User: The target is coiled-coil domain-containing protein 87-like from Batoidea, possibly just one domain of it: MQLGKSPDIEDIDHLQNRLQRIWILLHVPDRERLDMAIKYSSQKHRAQVSKALDIWEKAVQLIQERECILSKLEHFEQFASNPNRFFEKGYAGTSVMRLKESKKRDKFYSDLSQIENPLSKILKKIKDNFEDVVTFKGRPYVEKMKRDKVEMLYWLQQERRKCILQRIAASKPISSENSGFQSCFLADF

The starting design is a 64-residue minibinder: MRKRRLIRLIREMLKRVEKAIKELEKEGDDPEEIESLKWLAKLLKKILKYAEREAADDDDDDDD

Structure prediction before any mutation:
Amino acid sequence: MQLGKSPDIEDIDHLQNRLQRIWILLHVPDRERLDMAIKYSSQKHRAQVSKALDIWEKAVQLIQERECILSKLEHFEQFASNPNRFFEKGYAGTSVMRLKESKKRDKFYSDLSQIENPLSKILKKIKDNFEDVVTFKGRPYVEKMKRDKVEMLYWLQQERRKCILQRIAASKPISSENSGFQSCFLADF
Amino acid sequence: MRKRRLIRLIREMLKRVEKAIKELEKEGDDPEEIESLKWLAKLLKKILKYAEREAADDDDDDDD
């Protein structure tokens, strides 16, 4: 216990380090960090910073867990949704394997739901009590949660389309001298 | 806002905040305002240090 300090137990540096850790973990843009710094330095809001950090840190933990599950789900779906896997050696295609994949997919969505429910309540509490919007990489997380699964499916479709186009481009013959249309244009020709 | 313009803005804000702290301490006025400005100055330094580190990394990686 230090002489001459206010009744606030938590050191200013510690509070600011907690806030900076939140910003780093959520990849908060520098402009938003500046806005929060100005907000929470004011006499009106500075008394709330410790309570705000307590709730923000819970949100960060859940956001990080959710993002980890989404990344694993995306990786799983890249494999499970790939139609080319029917032609790979060793793919059995059994009903046992399909059931195992279905159970694994169900587990991912169950884990997401278990995180999303309390996370939604925490994000609402942060907005209602502190007038803060929690973002991830500059995007409001409430909105990100609404769109993640649809955007993942769209991304998987685009990756599959890109792979098909790359295979088509790789199968086209290439002249050892020049491409035909370029030789035609130079007409030396 | 471009990163380098934001860094210059933060440096200017920090300079003004530090000047305001000195003037208020000299007058002995409003200790709560001095505390708020000191809190802000300290946090602006942390934001500035991080932003300068990122700007140096970006310049090294990919400036085309």

How does it sit?

Advisor: The binder's second helix makes most of the contacts, laying W39, L40, L43 and I47 against a largely helical site that includes target Q16, W23, A37, I38 and S41. From its first helix, L6 and M13 reach target D30, R31, L34 and I38. All structures and binding outcomes here are computed, not measured.

User: What does K42Y do to the binder?

Advisor: K42 lies against target D13 and Q16, forming a salt bridge with D13. The mutant ranks far worse than its parent, the best design so far. Tyrosine keeps only the Q16 contact, and its bulky ring probably suits this polar spot poorly.

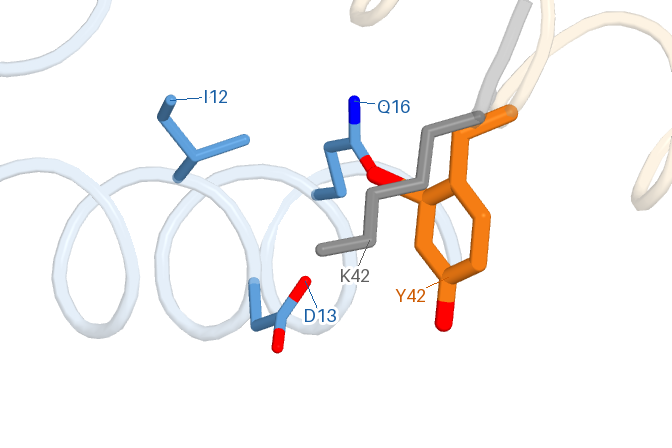
K42Y beside target I12, D13 and Q16, with the old side chain gray, the new one orange and target residues blue. In every panel, a dashed line is a polar contact in that particular model; the text counts only contacts that most of the models share.

User: And L44Q?

Advisor: L44 only grazes target L34. This one ranks worse. Glutamine rests against L34, while binder K46 loses its salt bridge to target D13. The contacts give no clear cause, though leucine may better support the binder's own fold.

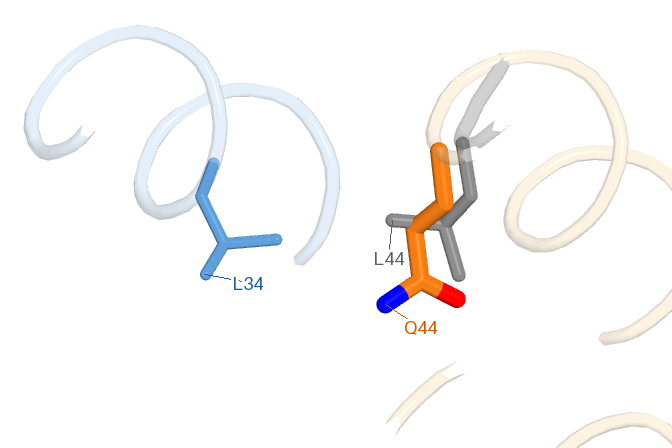
L44Q next to target L34.

User: What about K42F?

Advisor: This again removes the lysine that meets target D13 and Q16. It ranks far worse, and no reliable binding pose emerges. Together with tyrosine, that suggests aromatic rings are unwelcome here.

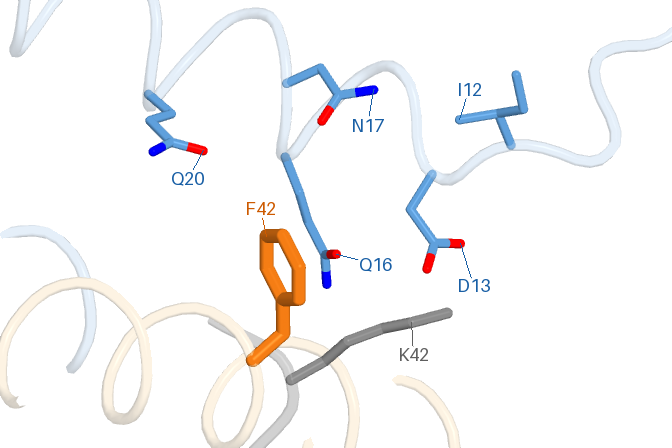
K42F with target D13, Q16 and their neighbors.

User: How does K3L+E35D+W39F+E54K fare?

Advisor: K3 brushes target D30, E35 brushes target R46, and E54 sits near the like charge of D30. W39 nestles among target I12, Q16, Y40, S41 and R46. The ranking is about the same, so the parent stays. D35 now pairs with R46 and K54 with D30, while F39 keeps the tryptophan's partners except Y40. Losses elsewhere, including binder S36's hydrogen bond to R46 and K46's bridge to target D13, may offset the gains.

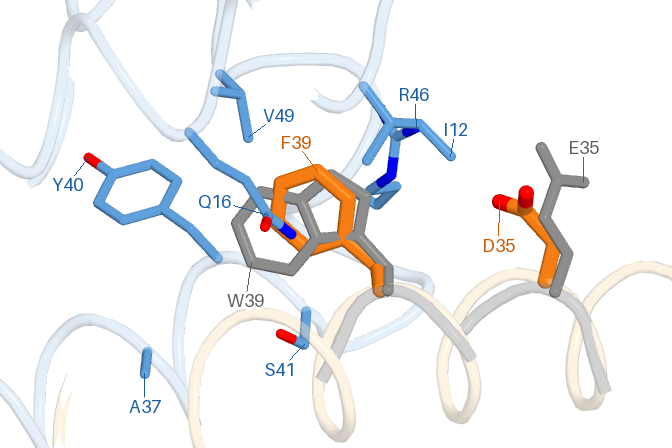
W39F and E35D near target I12, Q16, S41 and R46.

User: And E33K+W39F+K42R+I47L?

Advisor: E33 has no lasting target contact, W39 occupies the pocket by target I12 and Q16, K42 pairs with target D13, and I47 leans on target W23 and R33. This also ranks about level and is not kept. R42 preserves the salt bridge, L47 adds target L34, and K33 skims target Q43. F39 again holds most of the pocket, so these conservative swaps seem tolerated together.

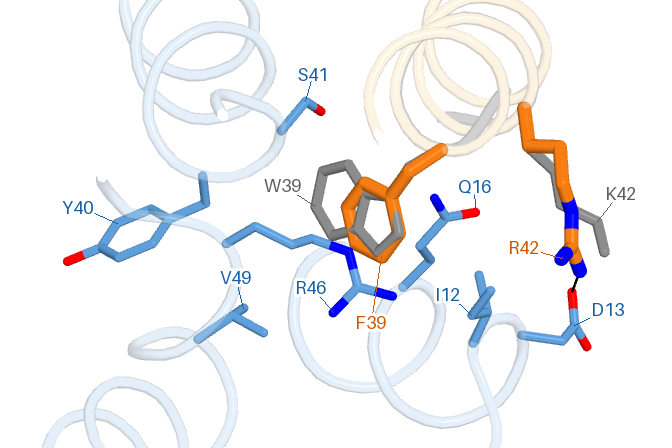
W39F and K42R with target I12, D13, Q16 and R46.

User: What happens with E35W+L40K+L43T+I47W?

Advisor: E35 hardly reaches target R46, but L40, L43 and I47 cover a strip including target W23, A37 and I38. The mutant ranks far worse, with no dependable pose. Adding charge, polarity and bulk to that nonpolar strip is a plausible cause, though no single change can be blamed.

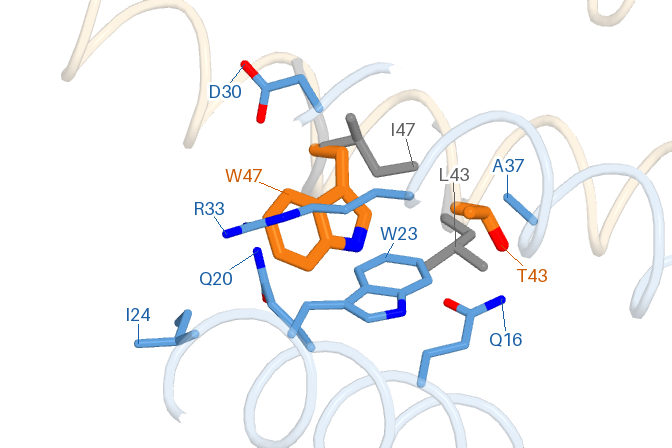
I47W and L43T, overlaid on the parent's pose, near target W23, R33 and A37.

User: What about W39E?

Advisor: W39 spans target I12, Q16, Y40, S41 and R46. With glutamate, the design ranks far worse and cannot be placed with confidence. Although the positive R46 is close, the pocket apparently needs a broad nonpolar surface, as tryptophan and phenylalanine provide.

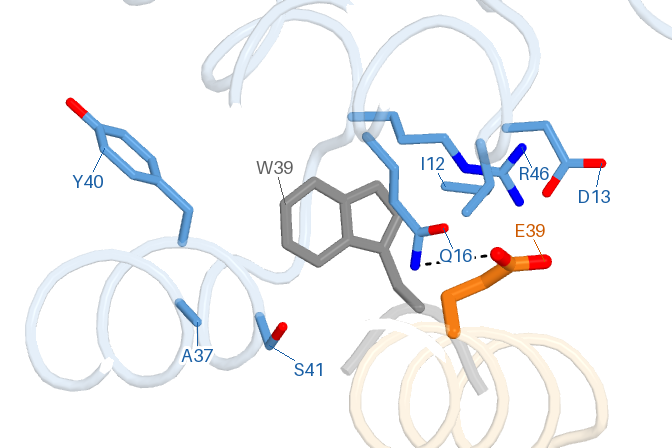
W39E among target I12, Q16, Y40, S41 and R46.

User: And L40V?

Advisor: L40 rests on target A37, I38 and S41. Valine ranks far worse, leaving the pose uncertain. It is still hydrophobic, but it is shorter and less suited to a helix, so reach or shape probably matters.

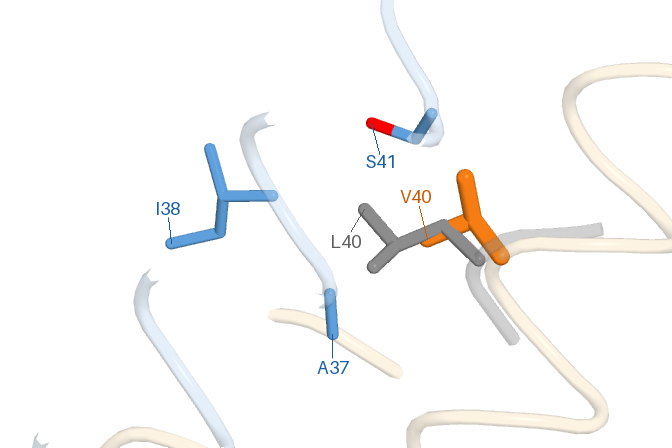
L40V facing target A37, I38 and S41.

User: What does L9E do?

Advisor: L9, on the first helix, makes only glancing contact with target L34. The mutant ranks better and becomes the parent. E9 forms a salt bridge with target R31, likely turning an underused edge position into an anchor.

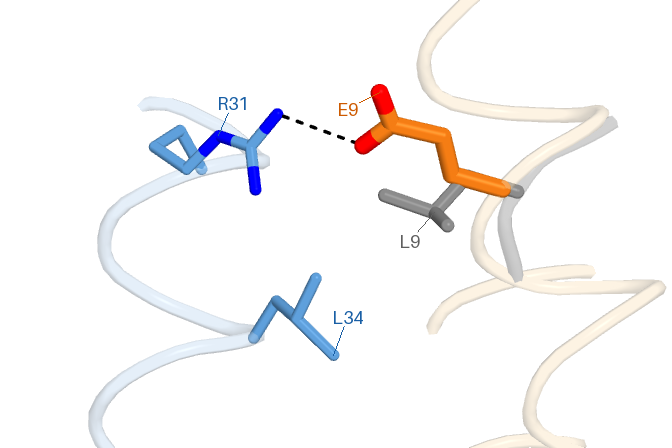
L9E beside target R31 and L34.

User: How does L40V behave in this parent?

Advisor: The leucine again sits against target A37, I38 and S41. Once more the mutant ranks far worse, without a trustworthy pose. The added salt bridge apparently cannot make up for disturbed central packing.

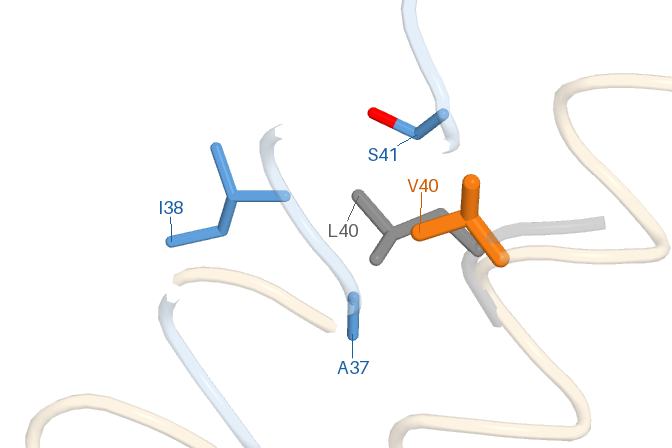
L40V with target A37, I38 and S41.

User: What about K3M?

Advisor: In this parent, K3 forms a salt bridge with target D30. Methionine ranks worse. It only skims D30, and losing the charge pair is the likely cost. The earlier K3L came with other changes, in a design where K3 had no such bridge.

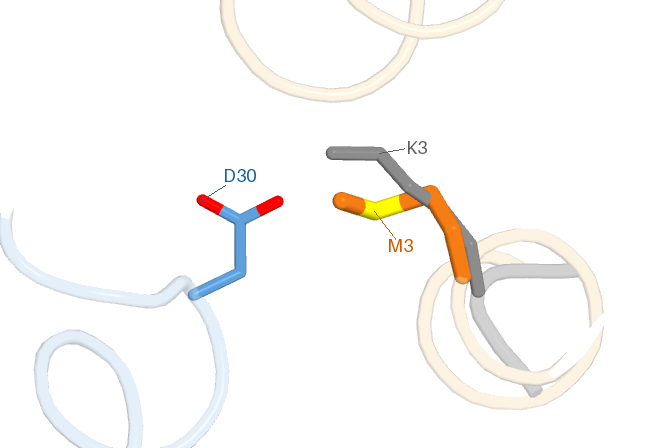
K3M near target D30.

User: And W39F+K42N+A51F+E54H?

Advisor: W39 fills its pocket, and K42 meets target D13 and Q16. A51 scarcely reaches target D30, whose negative charge lies close to E54. The combination ranks better and is carried forward as the parent.

F39 retains most pocket contacts, N42 hydrogen-bonds to Q16, and F51 lies against target D30 and R33. H54 makes no steady contact but removes the like charge. Added packing and reduced repulsion may both help, though no change is isolated. Position 42 evidently can do without its salt bridge in this setting.

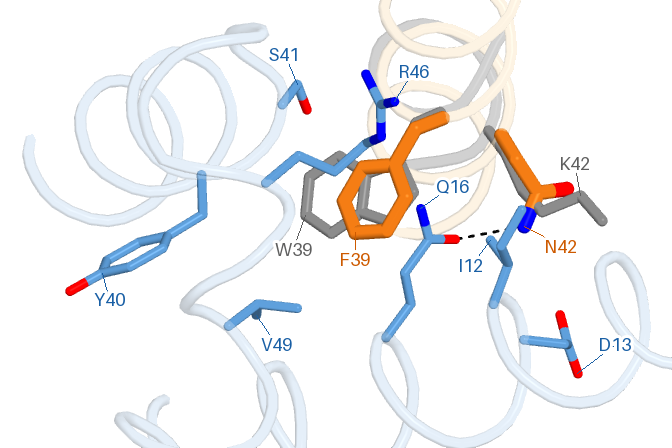
W39F and K42N with target I12, D13, Q16 and R46.

User: What does E35D do on its own?

Advisor: E35 now pairs with target R46 while lying near the negative target D8. The mutant ranks about the same, and the parent is retained. Aspartate keeps the bridge and loses the approach to D8, so either acid seems to serve.

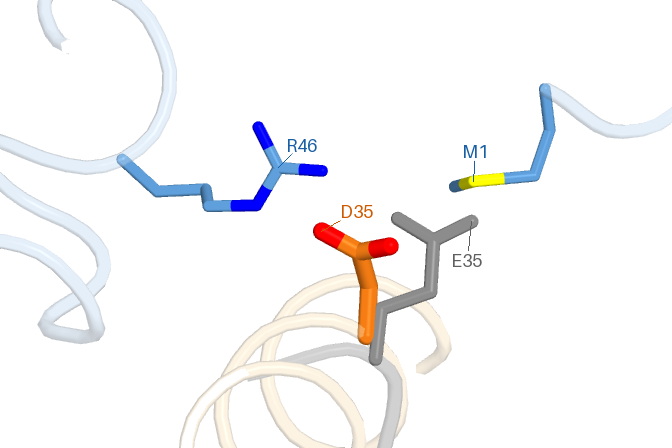
E35D with target M1 and R46.

User: How about L43V+K46N+I47R+Y50F?

Advisor: L43 contacts target Q16, W23 and A37, while K46 engages target D13, Q16, N17 and Q20. I47 rests on W23, and Y50 on target I24. This ranks far worse, and no convincing pose is found. Shortening L43, neutralizing K46 and putting a charge against W23 could each contribute.

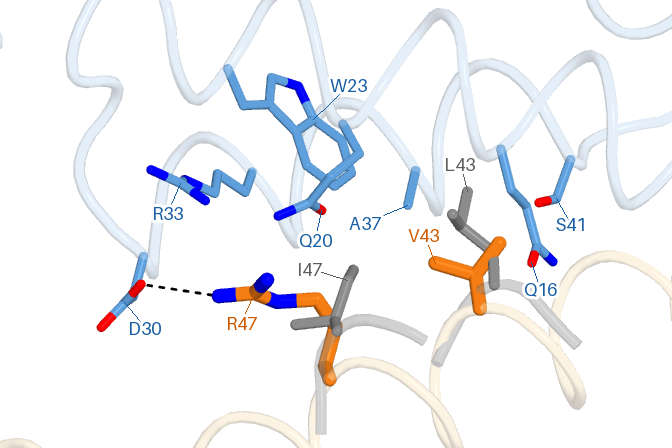
L43V and I47R around target Q16, W23 and A37.

User: And K3R+L6R+L43M+F51I?

Advisor: K3 pairs with target D30, and L6 lies on target D30 and R31. L43 meets target Q16, W23 and A37, and F51 covers D30 and target R33. The result ranks worse. M43 keeps the leucine's packing partners, but R3 loses steady contact, R6 loses R31 and I51 loses R33. Binder E9's bridge to R31 also goes, so a loosened hold on this patch may be responsible.

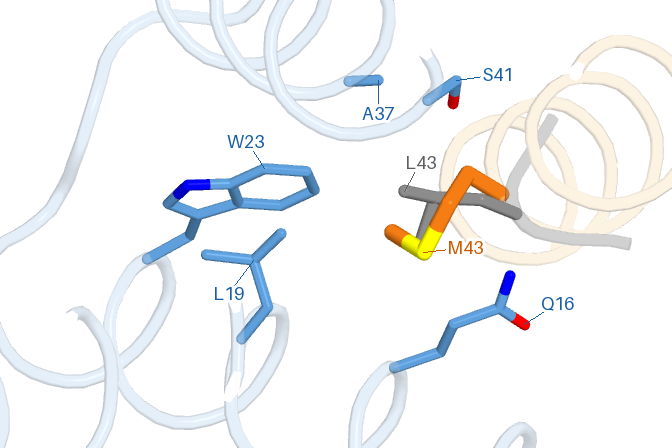
L43M near target Q16, W23 and A37.

User: What about D30G+E32D+I47V+F51K?

Advisor: The binder's own D30, in a loop, brushes target Q43, and E32 brushes target Q43 and R46. I47 touches target W23, and F51 target D30 and R33. The mutant ranks far worse. G30 has no stable contact, D32 meets Q43, and V47 stays on W23. K51 pairs with target D30 but sits near the positive R33, and binder K3 loses its bridge. The lysine may be displacing an existing charge pair, though the changes cannot be separated.

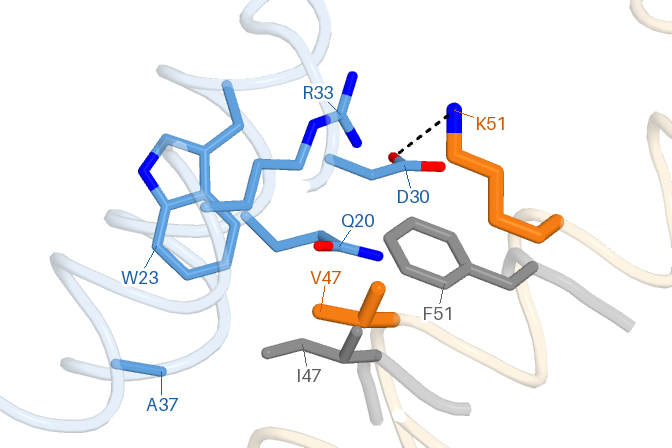
F51K and I47V beside target W23, D30 and R33.

User: What does K3M do in the current parent?

Advisor: Here K3 both lies against target D30 and forms a salt bridge with it. This time methionine ranks far worse. It makes only fleeting contact with D30, and binder L43 loses a backbone hydrogen bond with target Q16, supporting the idea that this charge pair helps seat the binder.

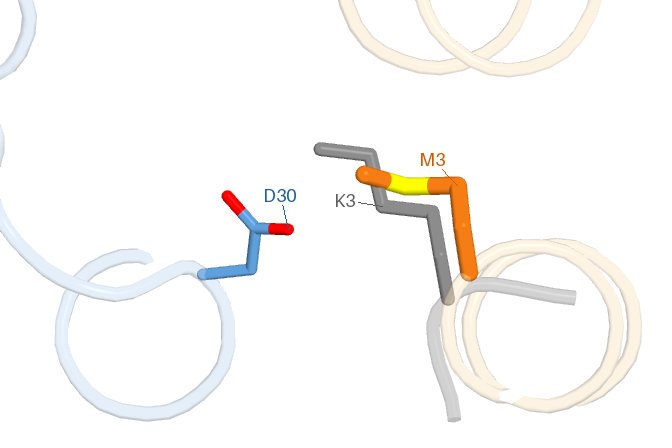
K3M alongside target D30.

User: Which design is best overall?

Advisor: The one carrying L9E+W39F+K42N+A51F+E54H, which ranks better than the start and has a confidently predicted interface: MRKRRLIREIREMLKRVEKAIKELEKEGDDPEEIESLKFLANLLKKILKYFERHAADDDDDDDD

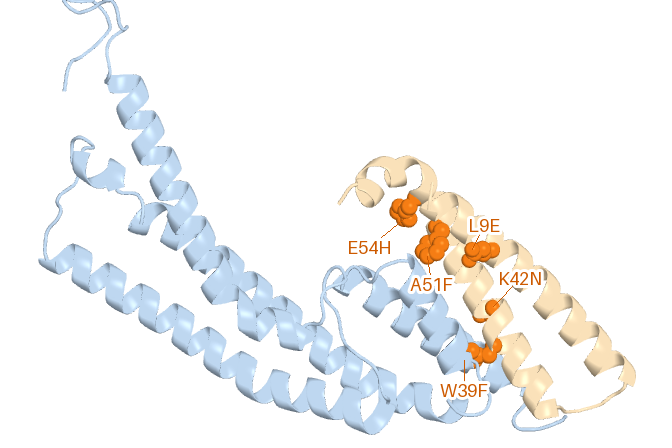
The final complex, with the target pale blue, the binder pale orange and side chains that differ from the start as orange spheres.

User: So what does this target want from a binder?

Advisor: The predictions favor a nonpolar center on the second helix: an aromatic at 39 by target I12 and Q16, leucine at 40 on target I38 and S41, and medium-sized hydrophobic side chains at 43 and 47 against target W23. Around it, they favor matched charges: K3 for target D30, E9 for target R31, an acid at 35 for target R46, and K46 for target D13. Position 42 suits a polar, nonaromatic residue. Phenylalanine at 51 and a nonacidic 54 also look useful, though that evidence, like that for 43, 46 and 47, comes from combined changes.

The predictions argue against aromatics at 42, glutamate at 39, valine at 40, glutamine at 44, and removing K3's charge where it pairs with target D30.